The binder covers a surface of the target, an ABM domain-containing protein from diatoms (Bacillariophyta), where helices rich in charged residues meet strands bearing several nonpolar side chains.

Target sequence: MLGSSNRSNQRGGINGLHLLTLAAVVSVYVVGRSVFGSSSYVRRSHQQNDPAFSLLVKLRFEEESYKQQFLRDIGPVASYVKQHEPQTLAYEVLLSDSDPLQVLIIERYADKEKAYLEIHKSSEEFLQFRPKLKAMMEEGKVSMDGHSYIDSQVGFF

The starting design is a helical minibinder of 78 residues: SSSYSLYEAWRRIKEERERAERSSEGREPLEYLLADLDEEERRIFEEVASMDEEEFEEWIRRVKNSKKAAILLLLFII

All structures and binding changes here are computed, not measured. At the start, the binder's first helix lies against target Asp145 to Ser148 and Lys112, its middle passes target Leu127, Arg130 and Lys134, and its nonpolar C-terminal end rests on target Val57, Leu133, Met137 and Met144. Each mutant is made from, and compared with, the best binder so far, called the current lead.

Swapped into the starting design, Glu16Leu/Ala70Val/Leu73Tyr is predicted to impair binding severely. Binder Glu16 gives up a salt bridge with target Lys112, while Ala70 and Leu73, both lying against target Met137, become bulkier. Lost attraction or crowding could be responsible, but the mutant cannot be placed reliably on the target, and the three effects cannot be separated.

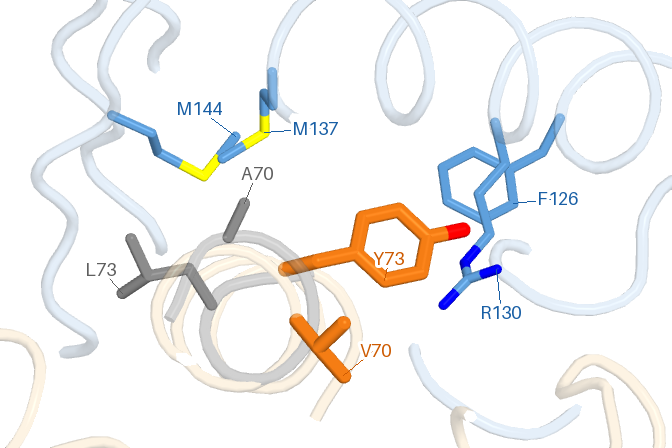
Leu73Tyr and Ala70Val laid onto the earlier pose, with old side chains gray, new ones orange, and target Phe126, Arg130, Met137 and Met144 blue. Throughout, dashed lines are the polar contacts of just the one model drawn; a bond that most other predictions lack is treated as absent in the text.

Given Ile77Leu, binding is expected to be essentially unaltered. In the binder's tail, Ile77 touches target Val57, Met144 and Gly146, whereas leucine, in a shifted pose, keeps only Gly146. The site seems to tolerate a differently branched nonpolar side chain, and the starting design remains the lead.

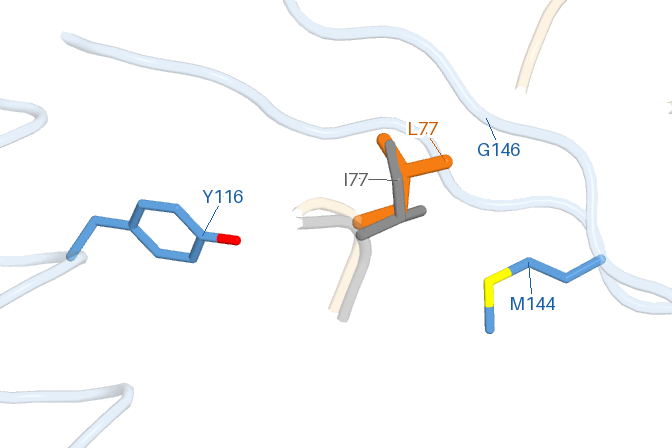
Ile77Leu beside target Tyr116, Met144 and Gly146, with the old binder laid onto the new pose.

Introduced into the binder, Glu16Gln/Pro29Ile/Asp36Pro leaves predicted affinity about the same and is not kept. Ile29 and Pro36 still lie against target Glu113 and Leu127, respectively. Neutral Gln16 loses the salt bridge to target Lys112 but also escapes the like charge of target Glu113, so these effects may cancel.

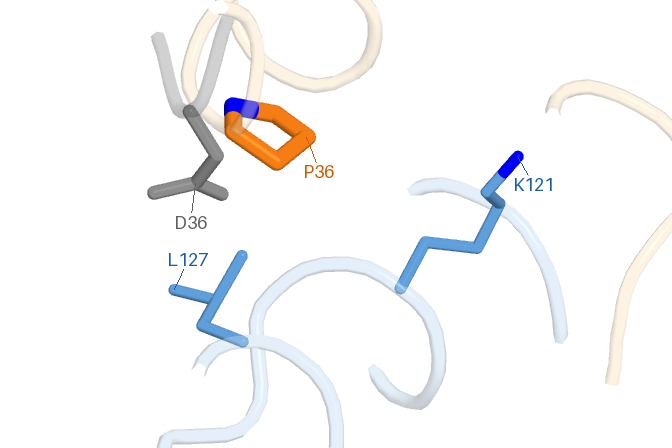
Asp36Pro near target Lys121 and Leu127, shown in the new pose.

Were the binder to take on Glu41Leu, the predicted result would be a large loss of binding. Glu41, in the third helix, forms salt bridges with target Arg130 and Lys134. Leucine offers these positive charges no partner, which probably explains why no dependable pose emerges.

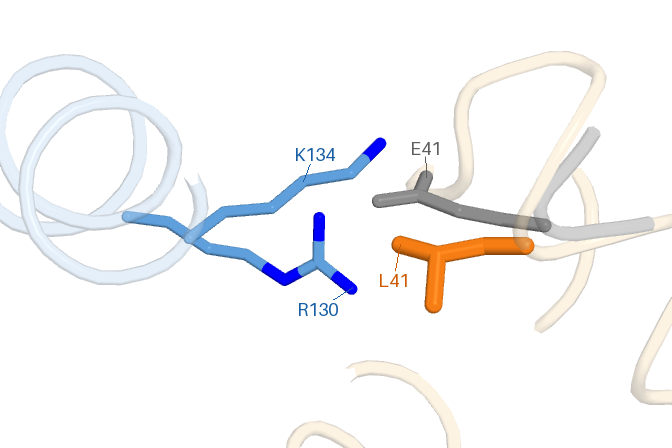
Glu41Leu laid onto the earlier pose beside target Arg130 and Lys134.

Against the target, the Arg12Thr form is predicted to perform far better than the current lead, and it takes over. Arg12, in the first helix, holds a positive charge near target Lys112, whereas threonine nestles against that lysine and hydrogen bonds to it. Relief of repulsion is a likely contributor. The pose also shifts: binder Asp36 and Ile78 gain backbone hydrogen bonds to target Arg130 and Lys121, while binder Glu16 loses its bridge to Lys112 and Leu73 leaves the target's methionines.

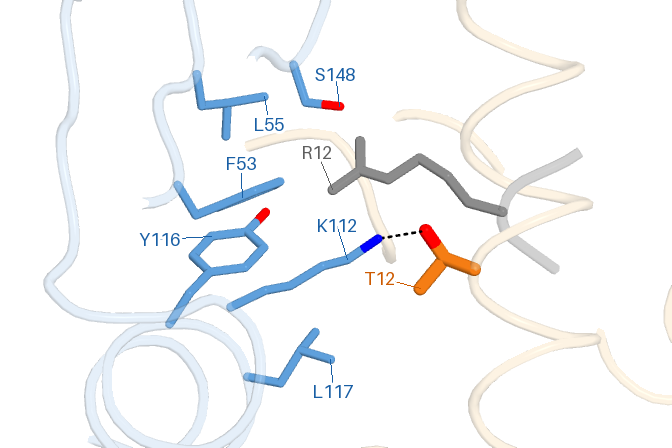
Arg12Thr with target Lys112, Tyr116, Leu117 and Ser148.

Swapped into the current lead, Tyr4Gln/Ile77Leu boosts modelled binding, and both substitutions are carried forward. Gln4 rests on target His147 as the tyrosine did, and Leu77 reaches target Met144 as well as Gly146. Binder Ile78 trades its contacts with target Val57 and Lys121 for Ile105, Phe129 and Leu133, suggesting a better seated tail. Ile77Leu alone was neutral in an earlier background, so neither substitution can take sole credit.

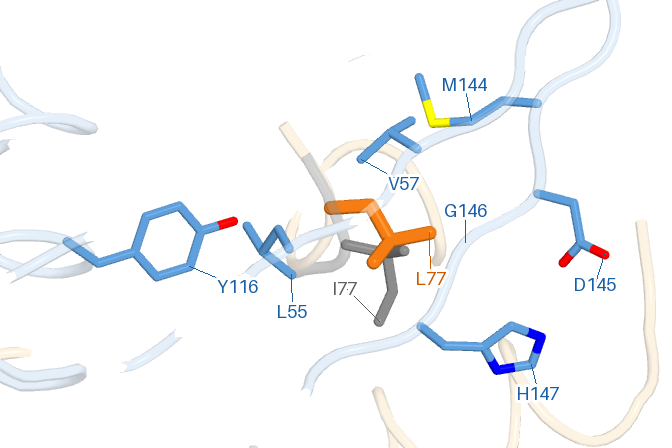
Ile77Leu in the new pose among target Leu55, Val57, Met144 and Gly146.

Given Asp36Val, expected binding is about unchanged, and the lead stands. This loop position loses its backbone hydrogen bond to target Arg130 but stays against target Leu127. Since proline was also tolerated here, the negative charge appears dispensable.

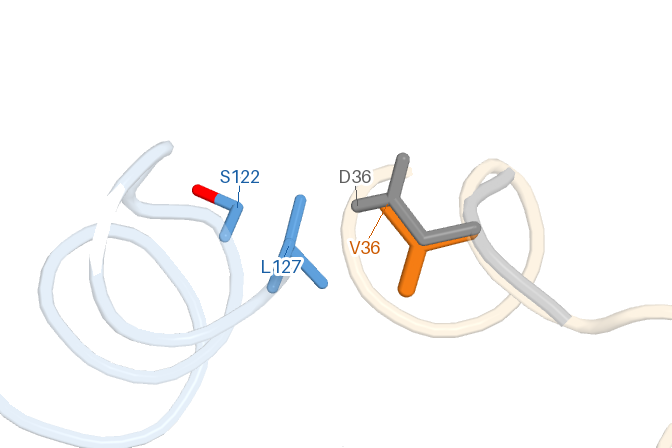
Asp36Val beside target Ser122 and Leu127.

Introduced into the binder, Thr12Val lowers predicted affinity. Valine has nearly the shape of threonine, with a methyl in place of the hydroxyl, and both the hydrogen bond and the packing with target Lys112 disappear. In this pose, the hydroxyl seems to add something beyond the removal of arginine's charge.

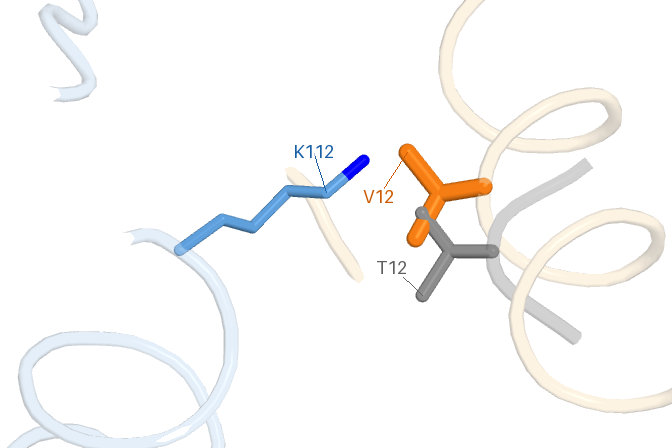
Thr12Val with target Lys112.

Were the binder to take on Leu74Ala, computed binding would fall sharply. Leu74, in the last helix, fits against target Arg130, Leu133, Lys134 and Met137, and its backbone hydrogen bonds to target Lys121. Alanine only grazes this surface, and binder Ile78 also slips off target Phe129 and Leu133. The leucine's bulk probably anchors the helix and helps position the tail.

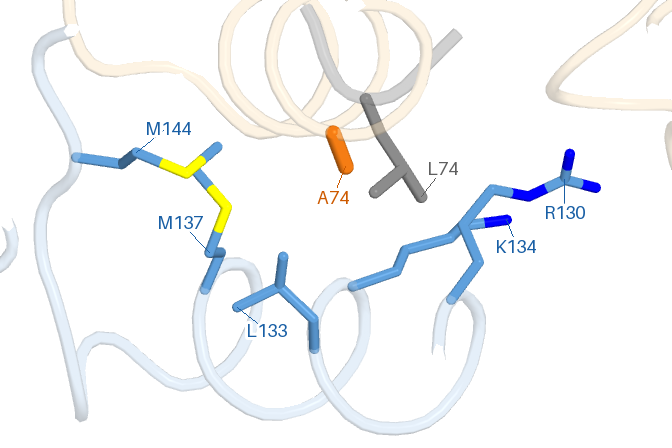
Leu74Ala facing target Arg130, Leu133, Lys134, Met137 and Met144.

The Arg19Phe/Phe45Asn/Leu77Met form is predicted to perform far worse than the current lead. It removes Arg19's salt bridge with target Glu113 and changes the side chain lying on target Met144 and Gly146. Phe45 has no lasting target contact, but a polar replacement might unsettle the binder's own fold. With no trustworthy pose for the mutant, the cause stays open.

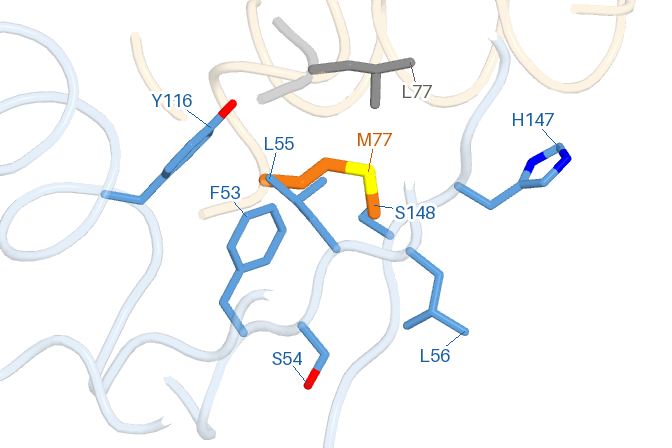
Leu77Met laid onto the earlier pose near target Phe53, Leu55, Tyr116 and His147.

Swapped into the current lead, Glu41Asp greatly impairs predicted binding. Aspartate keeps the charge but is one methylene shorter. The binder adopts a different pose, in which Asp41 pairs with target Lys134, misses Arg130 and sits near the like charge of Glu138. Together with the leucine result, this suggests that both reach and charge matter.

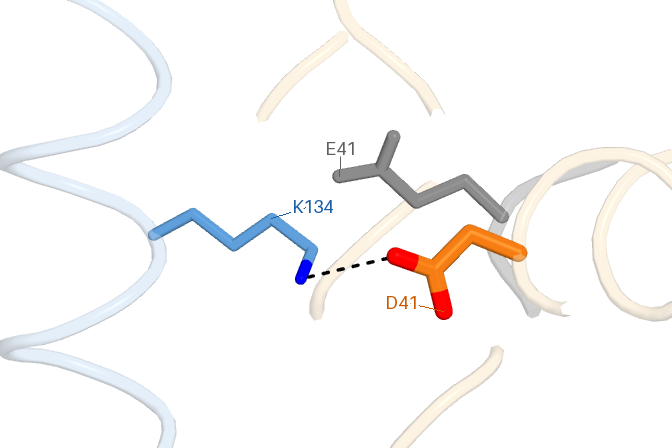
Glu41Asp beside target Lys134, with the old binder laid onto the new pose.

Given Ser23Trp/Glu28Gln/Glu31Val, binding is expected to diminish. These positions, in the binder's second helix and the loop before it, make no consistent contact with the target before or after. The pose shifts, but the contacts do not explain the loss.

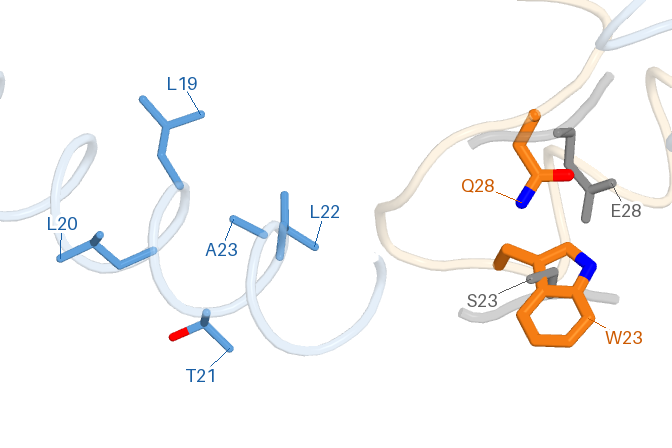
Ser23Trp and Glu28Gln with the target stretch from Leu19 to Ala23.

Introduced into the binder, Pro29Asn compromises modelled affinity. Pro29, in the second helix, sits against target Glu113 and Leu117, while asparagine merely brushes target Glu118. As isoleucine was tolerated earlier, the likely cost is the loss of nonpolar packing.

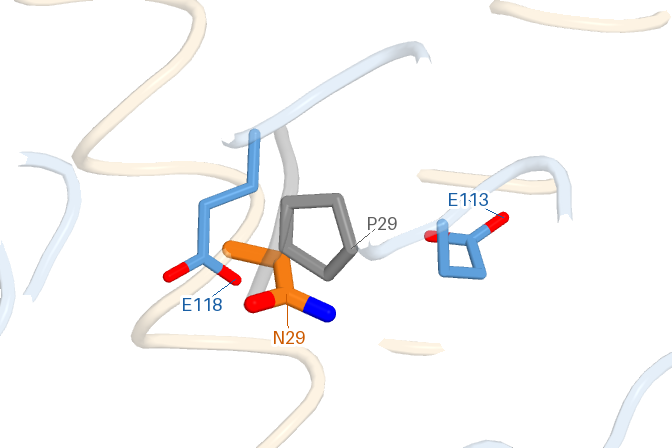
Pro29Asn in the new pose near target Glu113 and Glu118.

Were the binder to take on Ser66Asn, the predicted result would be improved binding, and so this mutant becomes the lead. Neither side chain at this loop position steadily touches the target, so local contacts give no explanation. In the shifted pose, binder Ser1 and Ser5 gain hydrogen bonds to the target's Met144 backbone and His147, while binder Thr12 drifts from target Lys112. The benefit may be indirect.

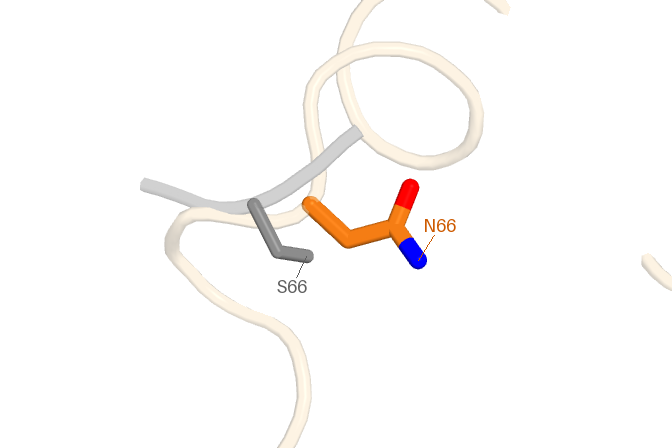
Ser66Asn in the new pose, with no target residue close enough to draw.

Against the target, the Thr12Val/Glu16Gln/Arg19Ala form is computed to outperform the current lead, and all three substitutions are kept. Position 16 exchanges a salt bridge with target Lys121 for hydrogen bonds to that lysine and to the backbone of target Leu117. Ala19 gives up salt bridges with target Glu113 and Glu118, and the backbone of binder Phe76 gains a hydrogen bond to target Tyr116.

No single substitution can be credited, but the return of Thr12Val is instructive. Threonine has by now lost its hydrogen bond to target Lys112, so its hydroxyl may no longer be worth much. The cost of a substitution can change as the pose moves.

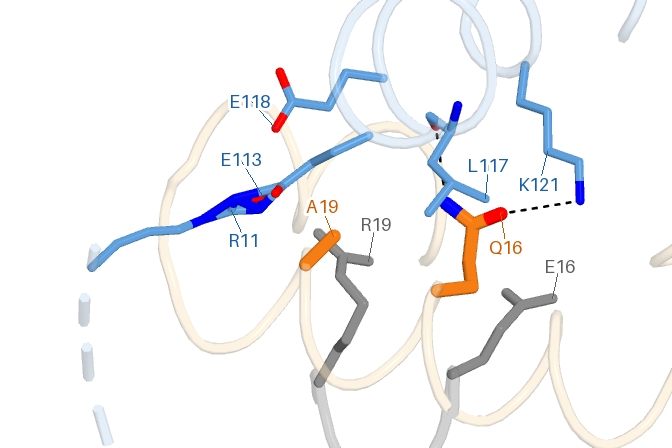
Glu16Gln and Arg19Ala with target Glu113, Leu117, Glu118 and Lys121.

Swapped into the current lead, Glu8Asp makes little difference to predicted binding and is not adopted. The shorter side chain, on the first helix, keeps its hydrogen bond to the backbone of target Ser148 but lets go of His147. Those histidine contacts appear expendable, and shortening is tolerated far better here than at binder position 41.

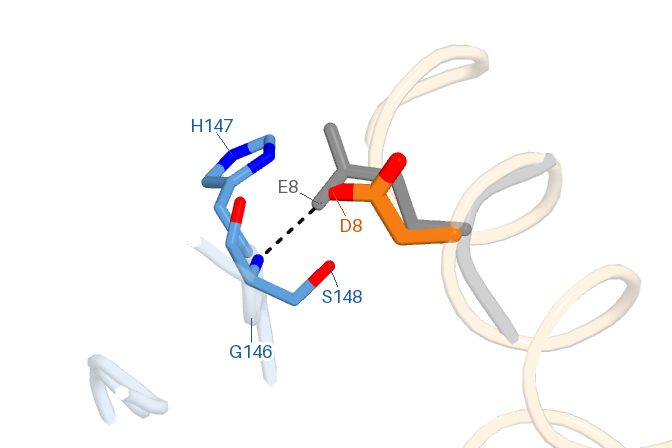
Glu8Asp alongside target Gly146, His147 and Ser148.

Given Ser1Val, expected binding is much the same, and the lead is retained. The binder's first residue exchanges a hydrogen bond to the backbone of target Met144 for packing against Asp145. A chain end can often rearrange cheaply, which may explain the even trade.

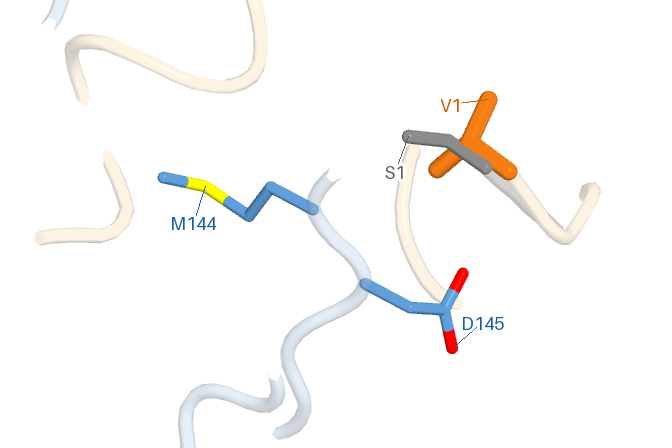
Ser1Val in the new pose beside target Met144 and Asp145.

Introduced into the binder, Pro29Ile roughly conserves predicted affinity, so proline stays. Proline now lies against target Glu118, Lys121 and Ser122, and isoleucine keeps Glu118 and Ser122. This supports the idea that a nonpolar surface matters more here than the proline ring itself.

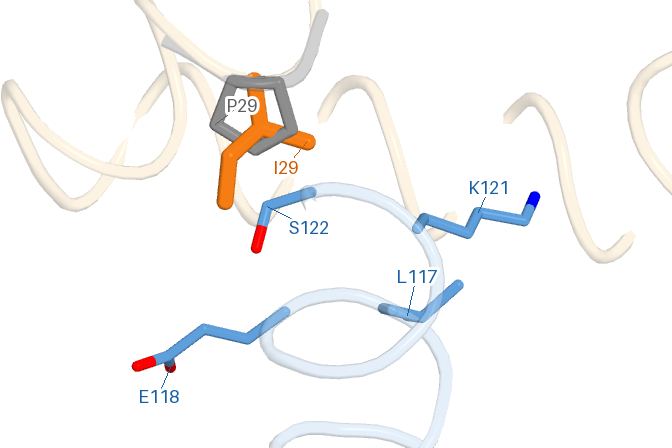
Pro29Ile in the new pose with target Leu117, Glu118, Lys121 and Ser122.

Were the binder to take on Lys14Phe/Leu75Val, the modelled result would be a steep loss of binding. Position 14 has no stable target contact in either form. Val75 still meets target Arg130 and Lys134 and adds Leu133, but loses the backbone hydrogen bond to Arg130, and binder Ser1, Ser2 and Gln16 lose hydrogen bonds too. Valine suits helices less well than leucine, though either substitution could be responsible.

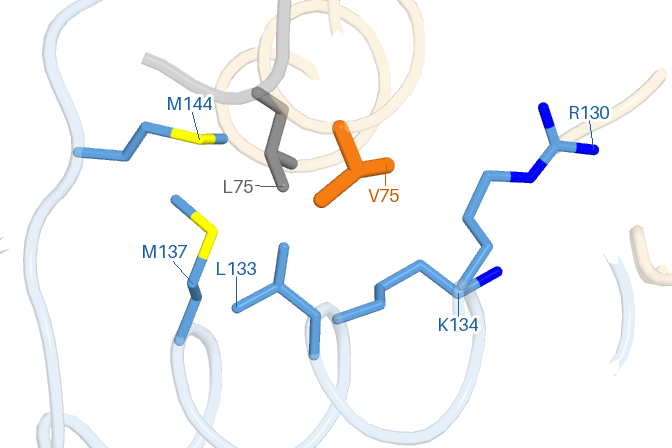
Leu75Val among target Arg130, Leu133, Lys134, Met137 and Met144.

The best design overall carries Tyr4Gln/Arg12Val/Glu16Gln/Arg19Ala/Ser66Asn/Ile77Leu. It is predicted to bind far better than the starting design, through a confidently modelled interface.

Final sequence: SSSQSLYEAWRVIKEQREAAERSSEGREPLEYLLADLDEEERRIFEEVASMDEEEFEEWIRRVKNNKKAAILLLLFLI

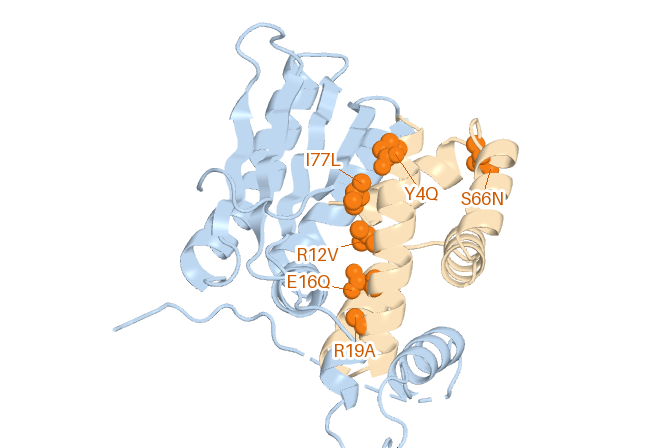
The final complex, with the target pale blue, the binder pale orange and the side chains that differ from the start as orange spheres.

Against this target, the predictions favor a binder with large nonpolar side chains at its C-terminal end. Binder Leu74 covers target Met137 and Met144, Leu75 lies along target Arg130 and Lys134, and Leu77 and Ile78 between them reach target Leu55, Val57, Phe126 and Leu133. In the binder's middle, they favor a full-length glutamate at position 41, paired with target Lys134, and a nonpolar residue such as proline or isoleucine at position 29.

Along the first helix, the favored design uses polar side chains: Ser5 and Glu8 hydrogen bond to the target strand from Asp145 to Ser148, and Gln16 to target Leu117 and Lys121. Binder position 12 does best small and uncharged, with a hydroxyl when it can reach target Lys112, while positions 1, 8 and 36 allow some variation. The predictions argue against placing a positive charge beside target Lys112, shortening or neutralizing binder Glu41, trimming Leu74 to alanine, or putting a polar asparagine at position 29.